The target is 50S ribosomal protein L7ae from an Oscillospiraceae bacterium; the sequence shown may be one domain of it.

Target sequence: MTCIRLWRSSSMQVNDREEKALRMLGLAAKAGRATVGVPLICAALQKGIAGKTPLLVLLAADASENTKKRITDRTAYYQVPLYRITANCARLALTVGKRDGAVAAVGVSEPDLARAMITLLK

Starting nanobody, the first running best, with residues numbered in order along the chain: EVQLVESGGGLVQPGGSLRLSCAASGFTISRYMMAWFRQAPGKEREGVSGIYRFSDTTYYADSVKGRFTISSDNAKNTVYLQMNSLRPEDTAVYYCARLSYYVELGIVYVTSPYWGKGTLVTVSS

Backbone model:
């Protein structure tokens, strides 16, 4: 694995960008364009259907090591960008409307929101 | 079959310019993060610049920012690196790559790189 350090921002700037990206995730979820949870994300990546497959994946900071490994390997295999964000599983769950749950990962399949989120999280 | 073919390397004096090309076949570059890496003798391969046309996002190492420009021509399925104000420390083999990656705390970590064969750039008086 080769590490590229092309760009670095302050931790405060990272948090601000993440908050904006999470608001966009909420919009994707309301529009039915969020794929919630690792099993559904992996299945969607495997099928690769245009308009339904995740164009990016967010991974919560406190996901288990097994979950981190699985989603990292699958997104690398299907060549979809992965963002390991600072928000935890509870925050992702709230963002996508699952108040009482915990969500380790969410995929976004709406192209305009995906592009905006990638630009924010770069 | 995926191929990446770099060209445009050569010998140039300090302060000079070169334009590297990376012709891709077997896939469409606009759907992937494409990047340039370099490896100087005795050093580890390091990331120089990256481009992700899906989001129109570009990345540069601090050491080349302001001097190098990455671009692409989707119709030709080709990525370019314009290198200006070259210095002896830019001497390296330059590699084109197709990347999978993740980002954590503003740092891009490469996963599953597909490498080209490289092109030599020598900056010397």
């Amino acid at each position: 694995m080769t590490c590229i350090r092309l760009w670095r921002s302050s931790s405060m700037q990272v948090n601000d960008r993440e908050e904006k990206a999470l608001r966009m995730l909420g919009l994707a979820a309301k529009a039915g364009r969020a794929t919630v949870g690792v099993p559904l994300i992996c299945a969607a990546l495997q099928k690769g259907i245009a308009g339904k497959t995740p164009l990016l994946v967010l991974l919560a900071a406190d996901a288990s090591e097994n979950t981190k490994k699985r989603i990292t390997d699958r997104t690398a295999y299907y060549q979809v960008p992965l963002y390991r964000i600072t928000a935890n599983c509870a925050r992702l769950a709230l963002t996508v409307g699952k108040r009482d749950g915990a969500v380790a990962a969410v995929g976004v399949s709406e192209p305009d929101l995906a592009r905006a989120m990638i630009t924010l999280l770069k | 079959e995926v191929q990446l073919v770099e060209s445009g390397g050569g010998l140039v004096q300090p302060g000079g310019s070169l334009r590297l090309s990376c012709a891709a076949s077997g896939f469409t570059i606009s759907r992937y993060m494409m990047a340039w890496f370099r490896q100087a003798p005795g050093k580890e391969r390091e990331g120089v610049s990256g481009i992700y046309r899906f989001s129109d996002t570009t990345y540069y190492a601090d050491s080349v920012k302001g001097r190098f420009t990455i671009s692409s021509d989707n119709a030709k399925n080709t990525v370019y690196l314009q290198m200006n104000s070259l210095r002896p420390e830019d001497t390296a083999v330059y590699y084109c790559a197709r990347l999978s990656y993740y980002v954590e705390l503003g740092i891009v970590y490469v996963t599953s790189p597909y490498w080209g064969k490289g092109t030599l750039v020598t900056v010397s008086s």

Every structure and every outcome below was computed by a model, and none has been checked in the laboratory.

The first variant carried a single change in CDR3, I107->W. It ranked about the same as the running best, which stayed as it was. I107 had rested against the target's R5 and R8; W107 covered both and also reached L6 and W7 between them. Elsewhere, the binder's S100 lost its contact with the target's Q79. The larger aromatic surface found more to touch, but the extra contact seems to have added little to the predicted binding.

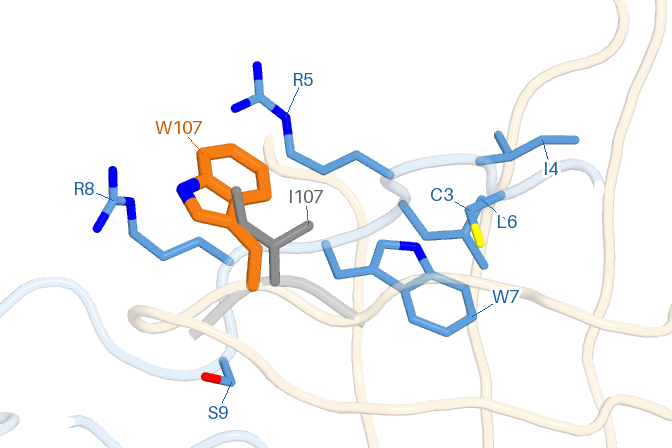
Close-up of I107->W, with the old side chain in gray, the new one in orange and target residues including R5, L6, W7 and R8 in blue. In every panel, a dashed line is a polar contact in that particular model; the description keeps to bonds found in a majority of the models.

Next came F54->D/Y59->F/Y101->F, two changes in CDR2 and one in CDR3. This variant ranked far worse, and the running best was kept. F54 had sat against the target's L55, A114, R115 and I118, and its backbone had hydrogen-bonded to R115; D54 held no steady contact at all. F59 still met the target's W7 and K122 and added S9. F101 kept only a loose brush with P81 and L82, losing Y101's hydrogen bond to Y83 and its backbone pairing with L82. A small charged side chain is probably a poor stand-in for phenylalanine on a largely nonpolar patch, though three changes made together cannot be ranked by blame.

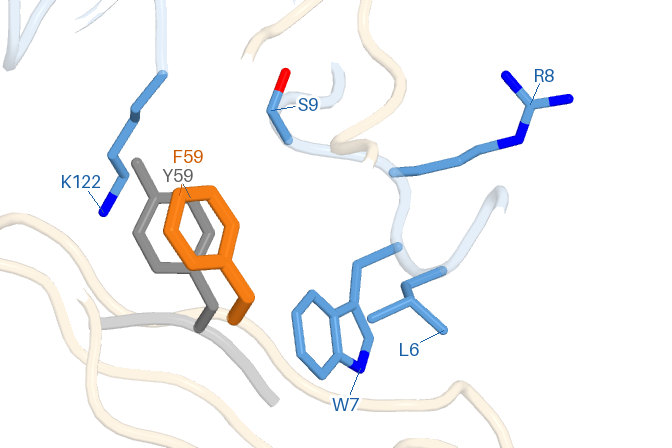
Close-up of Y59->F, with the target's L6, W7, R8, S9 and K122.

The variant S55->T/L99->F/S100->T changed one CDR2 residue and two in CDR3. It came out behind in the prediction, so nothing was carried forward. S100's side chain had hydrogen-bonded to the target's Q79 and to the backbone of A76; T100 gave up both bonds for one to the backbone of V80. T55 gained contact with R115 beside I118, while F99 touched Q79 as marginally as L99 had. The binder's T57 and Y59 each gained a hydrogen bond to K122, but Y52 lost its contacts with P81 and I118. The added bulk may have shifted the neighboring loops, but the share of each change is unknown.

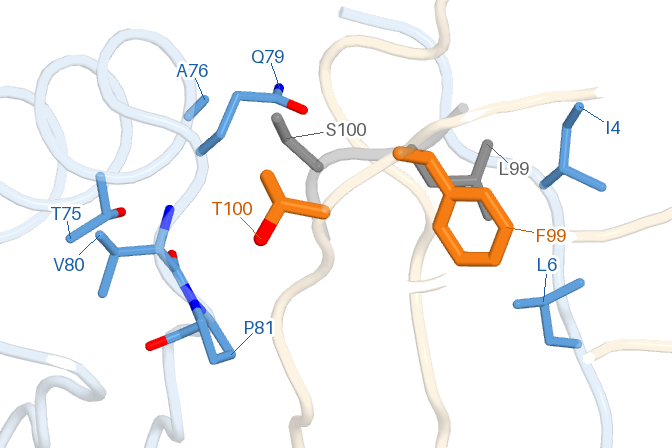
Close-up of S100->T and L99->F, with target residues including A76, Q79, V80 and P81.

Then Y52->V/T58->A/S100->N was tried, again spanning CDR2 and CDR3. It was predicted to be very harmful, and the running best stood. In that design, Y52 lay on the target's P81 and I118, T58 only grazed K122, and S100 bonded to Q79 and the A76 backbone. For the variant, the model could not settle on a trustworthy way of docking, so there are no new contacts to read. Swapping tyrosine for the much smaller valine removes aromatic surface, which may have contributed, but the three changes were not separated.

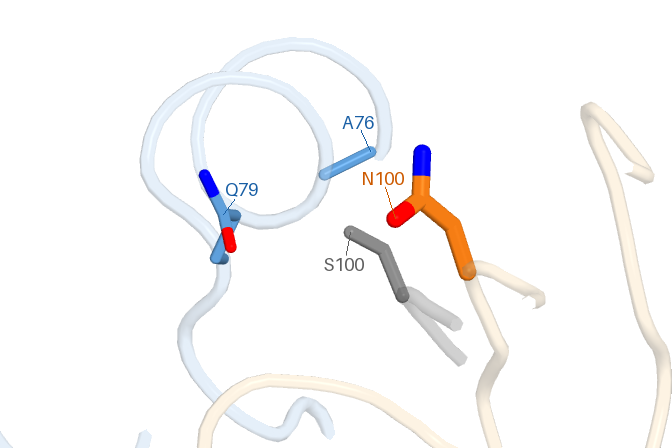
Close-up of S100->N, with the target's A76 and Q79.

A single CDR2 change followed: F54->Y. It ranked worse, and F54 remained. Y54 still lay against the target's R115 and I118, but contact with L55 and A114 was gone, as was the hydrogen bond from the binder's backbone to R115. The two side chains differ only by a hydroxyl, so the likely reason is that this polar group sits poorly where phenylalanine had met nonpolar neighbors.

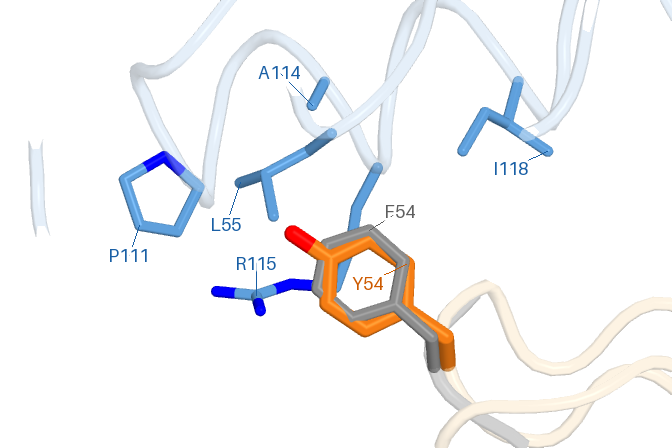
Close-up of F54->Y, with the target's L55, P111, A114, R115 and I118.

L99->V, in CDR3, shortened one nonpolar side chain. This variant ranked better and became the new running best, so V99 is present in everything that follows. Both L99 and V99 made only glancing contact with the target's Q79, and no other contact changed. The contacts therefore do not explain the gain.

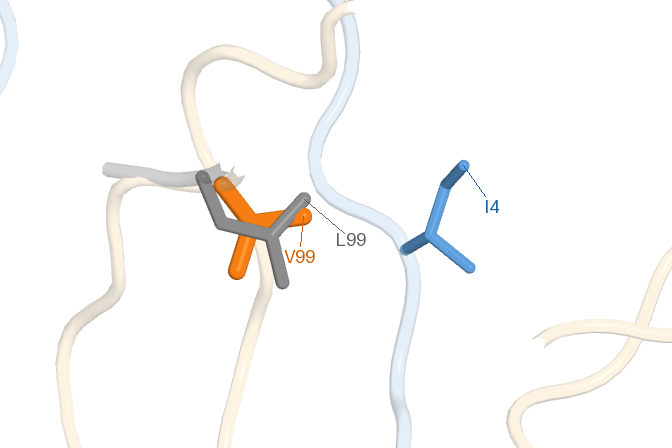
Close-up of L99->V, with the target's I4.

Three more CDR3 changes were made on that design: V103->I/I107->V/Y109->L. The variant ranked far worse and was dropped. I103 kept the backbone pairing with the target's L82 and R84, stayed on Y83 and added K122. V107, however, traded I107's contact with R5 for faint touches on W7, R8 and S9, and L109 had only a light hold where Y109 had rested on C3 and R5. The binder's E104 gained a salt bridge with K68, yet Y101 lost both its pairing with L82 and its hydrogen bond to Y83, and Y102 lost contact with R84. Less side-chain surface at 107 and 109 is a plausible cause, not an isolated one.

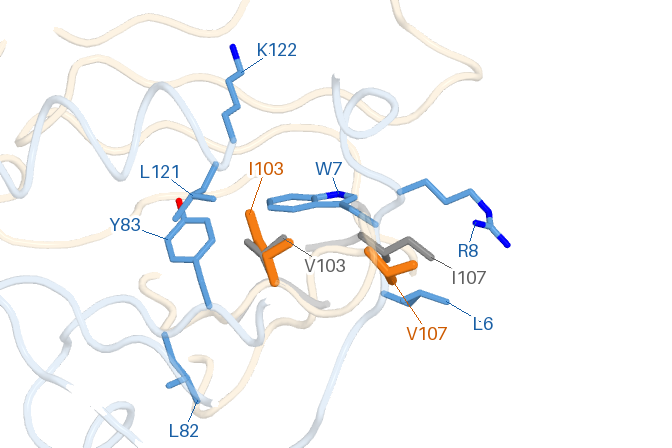
Close-up of V103->I and I107->V, with target residues including W7, R8, L82, Y83 and K122.

In CDR2, S55->A was tested alone. It was predicted to be harmless, neither better nor worse to any real degree, and the running best was left unchanged. Alanine still rested on the target's I118, and the hydrogen bond to T119 survived because it comes from the binder's backbone. S112 gained a hydrogen bond to the backbone of A76, while Y52 lost contact with P81 and S100 with A76. The serine hydroxyl had no recorded bond to the target, so its removal probably cost little.

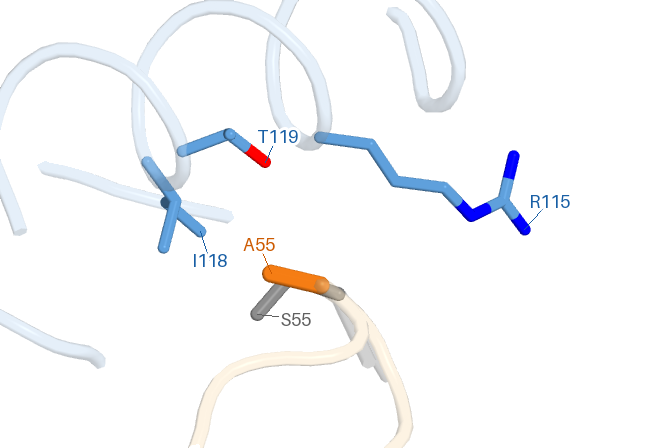
Close-up of S55->A, with the target's R115, I118 and T119.

The variant G50->V/Y101->G/P113->N changed one residue in CDR2 and two in CDR3. It was much less likely to bind, by the model, and the running best held its place. Y101 had touched the target's P81, hydrogen-bonded to Y83 and paired through its backbone with L82; G101 kept only slight contact with V80, P81 and L82. V50 brushed I4 where G50 had brushed W7, and N113 lost P113's contact with M1. A new backbone hydrogen bond from V99 to Q79 and a T111 contact with M1 appeared, but E104's salt bridge with R84 vanished. Glycine has no side chain to replace what tyrosine offered, which probably hurt, although the other two changes may have too.

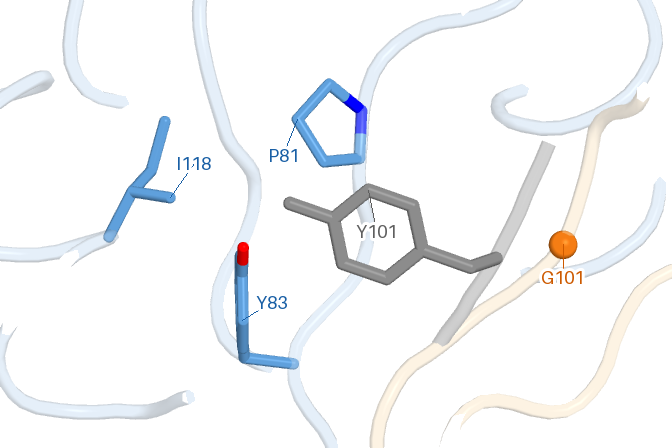
Close-up of Y101->G, with the target's P81, Y83 and I118.

L105->G removed a whole side chain from CDR3. The outcome was about level with the running best, which was retained. L105 had made only light contact with the target's V14, R84 and T86, and G105 made none that lasted. V110 picked up contact with I4, while Y59 lost W7 and V108 lost its backbone pairing with W7. The leucine was probably contributing little, so there was little to lose.

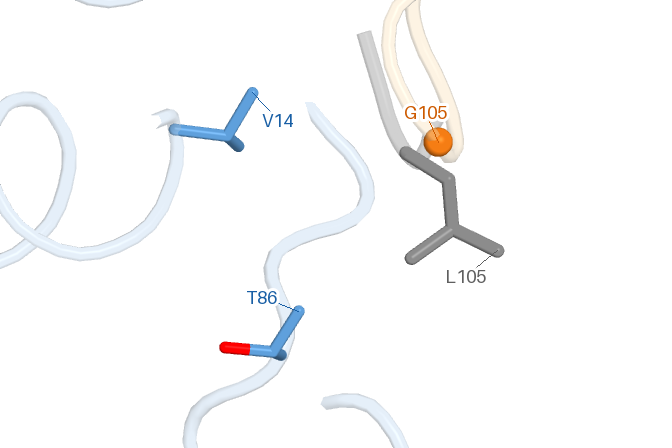
Close-up of L105->G, with the target's V14 and T86.

Another CDR3 trio was S100->D/Y101->G/G106->S. It ranked far worse, and the running best was unaltered. Before the change, S100 bonded to the target's Q79 and the A76 backbone, Y101 engaged P81, L82 and Y83, and G106 paired with S9 through its backbone. The model gave no dependable placement for the variant, so what replaced those contacts is unknown. Losing the tyrosine side chain at 101 is one likely cost, but the trio does not show how much each change mattered.

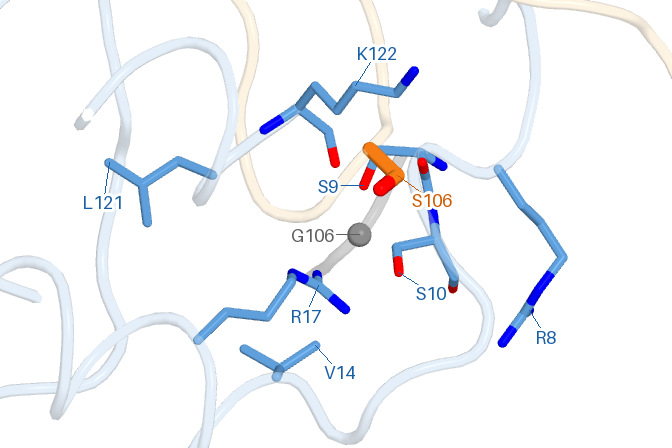
Close-up of G106->S, the variant laid onto the earlier design's pose, with target residues including R8, S9, S10 and V14.

The next variant, R31->N/S55->A/V110->A, touched all three CDRs. It came out ahead in the prediction and became the new running best, so N31, A55 and A110 joined V99. Neither R31 nor N31 held any steady contact with the target. A55 kept the touch on I118 and the backbone bond to T119, and A110 kept V110's backbone pairing with I4 and its contact with L6. V108 gained S9 and T111 gained M1, while S100 lost A76 and Y102 lost T72. S55->A alone had made almost no difference, so the gain may lie with the other two changes or with the combination; the contacts do not say which.

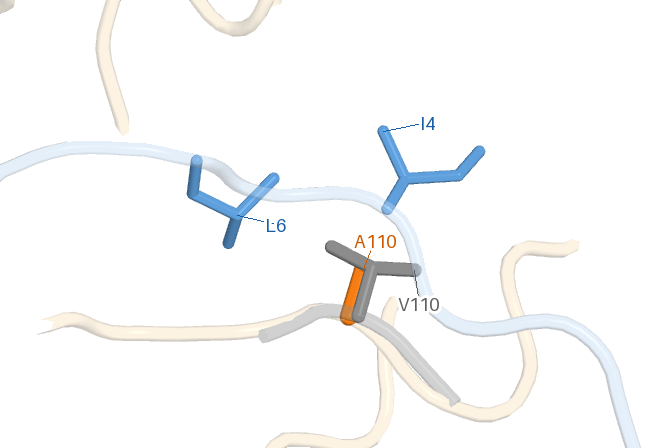
Close-up of V110->A, with the target's I4 and L6.

On this new design, Y59->F/A110->F/T111->I was tried. It was predicted to be badly harmful, and the running best was kept. F110 still touched the target's L6 but lost the backbone pairing with I4. F59 held K122 and lost W7; I111 stayed on M1 and added C3 and A76. S100 also regained A76, but T57 lost T119, T58 lost its backbone hydrogen bond to K122, and V108 lost W7. The large phenylalanine may have been too bulky at 110 to let the strands pair, though its effect was not separated from the others.

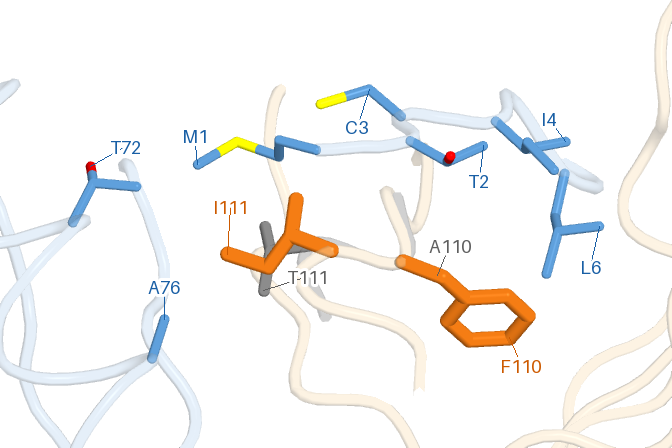
Close-up of A110->F and T111->I, with target residues including M1, C3, I4, L6 and A76.

Y52->N/T57->V/S100->A followed, with two changes in CDR2 and one in CDR3. It ranked worse, and none of the three was adopted. N52 merely skimmed the target's I118, where Y52 had covered both P81 and I118. V57 kept T57's contacts with T119 and K122. A100 rested on A76 and Q79 but could no longer make the serine's hydrogen bonds. D56 formed a salt bridge with R115, yet F54 lost A114 and its backbone bond to R115, and A55 lost I118. The lost aromatic surface at 52 is a reasonable suspect, but this variant alone cannot convict it.

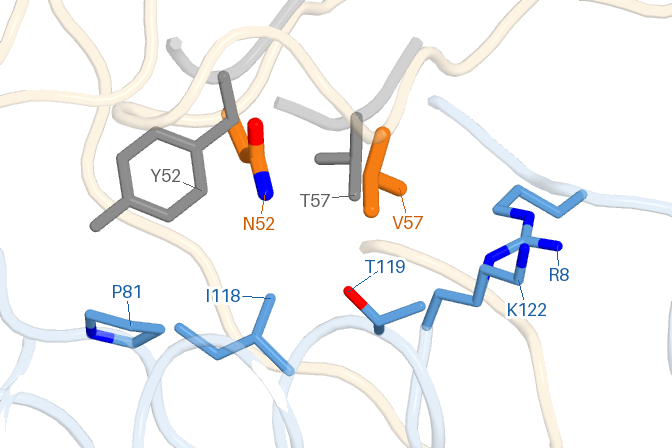
Close-up of T57->V and Y52->N, with the target's R8, P81, I118, T119 and K122.

Y52->N was then made by itself. It too was less likely to bind, by the model, and Y52 stayed. Again N52 was left with a faint contact on the target's I118 and nothing on P81. S100 gained A76 and Y102 gained T72, but F37 lost L6, T58 lost its backbone bond to K122, and Y101 lost contact with Y83. So this change is enough on its own to lower the ranking, probably because a small polar side chain covers these nonpolar residues less well than tyrosine.

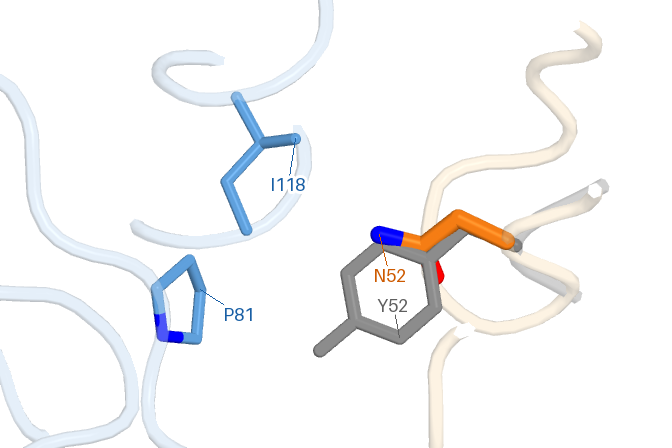
Close-up of Y52->N, with the target's P81 and I118.

S100->A was also made alone. It scarcely moved the ranking, and the running best kept its serine. The hydrogen bonds to the target's Q79 and to the backbone of A76 disappeared, while alanine settled against both residues. That nonpolar contact may roughly offset the lost bonds.

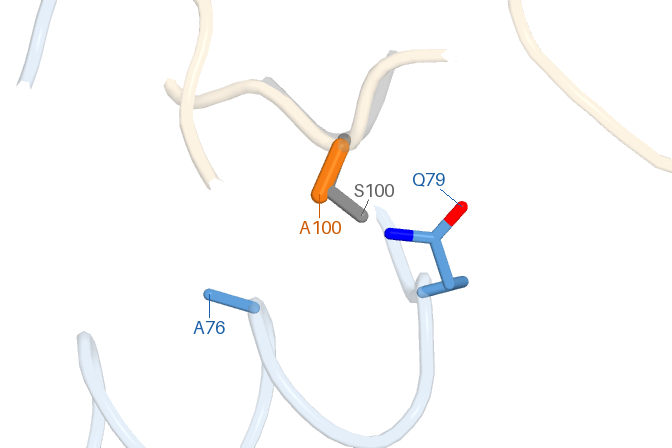
Close-up of S100->A, with the target's A76 and Q79.

Position 110 was revisited with A110->I. The variant ranked worse, and alanine was kept. I110 made only weak contact with the target's T2, C3, I4 and L6, and the backbone pairing with I4 was lost. F54 gained P111, but F37 lost L6, T57 lost T119, and T58 lost its backbone bond to K122. The bulkier side chain probably does not fit while the backbone stays close to the target.

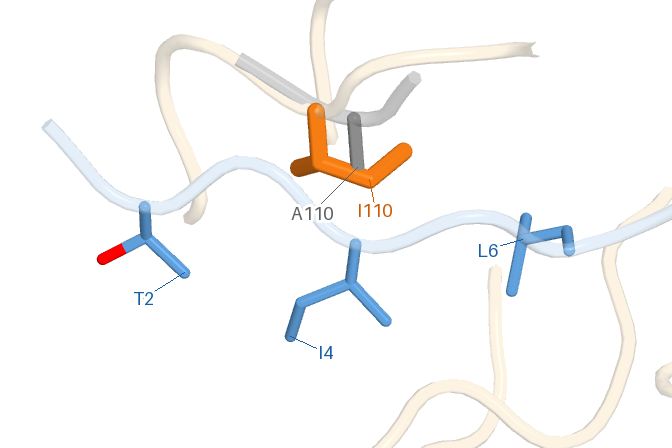
Close-up of A110->I, with the target's T2, I4 and L6.

Last came Y32->F, in CDR1. It was predicted to be neutral, and the running best did not change. Both tyrosine and phenylalanine lay against the target's Q79. The ring is common to both, and the hydroxyl had no recorded bond to the target, so it was probably dispensable.

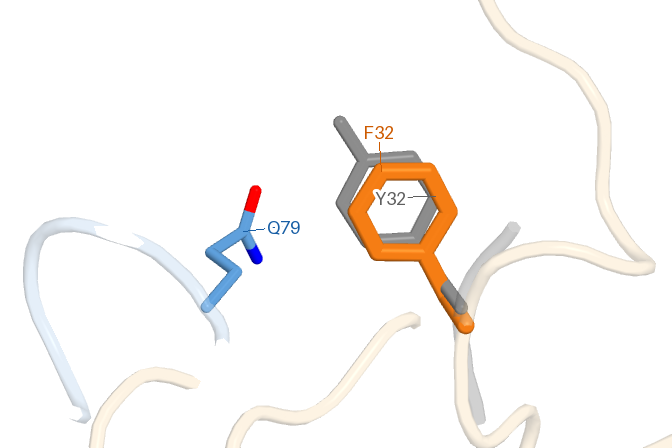
Close-up of Y32->F, with the target's Q79.

The overall best is therefore the design that carries R31->N/S55->A/L99->V/V110->A, and it ranked far better than the starting nanobody in the prediction.

Final nanobody sequence: EVQLVESGGGLVQPGGSLRLSCAASGFTISNYMMAWFRQAPGKEREGVSGIYRFADTTYYADSVKGRFTISSDNAKNTVYLQMNSLRPEDTAVYYCARVSYYVELGIVYATSPYWGKGTLVTVSS

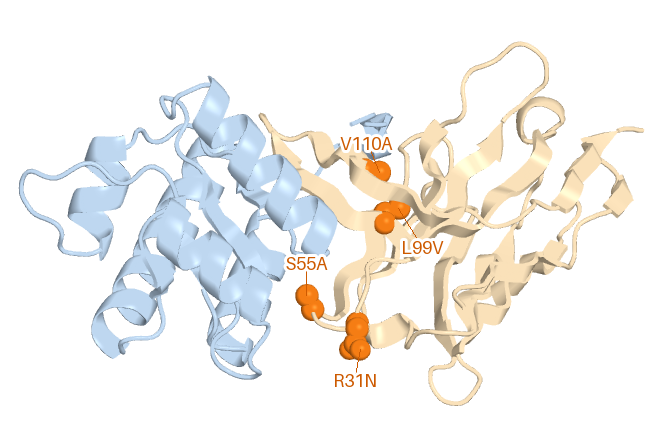
The whole final complex, with the target in pale blue, the binder in pale orange and the side chains that differ from the start as orange spheres.

What does this target want from a binder? The predictions favor a CDR3 whose backbone pairs with the target's exposed strands: V103 with L82 and R84, Y101 with L82, V108 with L6 and W7, and A110 with I4. Position 110 calls for a small side chain; isoleucine alone lowered the ranking and lost the pairing, and phenylalanine did the same in a losing combination.

In CDR2, the predictions favor aromatic side chains facing the nonpolar surface around P81, A114 and I118. Tyrosine suits position 52, where asparagine alone did worse, and phenylalanine suits 54, where even tyrosine did worse. Y101 looks valuable for its contacts with P81, L82 and Y83, but it was only ever replaced alongside other residues, so that lesson stays tentative. E104 offers a negative charge to R84, a sensible match that was never tested by changing it.

Other positions are forgiving. Serine or alanine serves at 55 and at 100, tyrosine or phenylalanine at 32, isoleucine or tryptophan at 107, and leucine or glycine at 105. Valine is preferred over leucine at 99, for reasons the contacts do not reveal.

The things to avoid are bulk at 110, polar replacements at 52 and 54, and the assumption that more contacts mean a better binder: several variants gained a hydrogen bond or salt bridge and still ranked lower.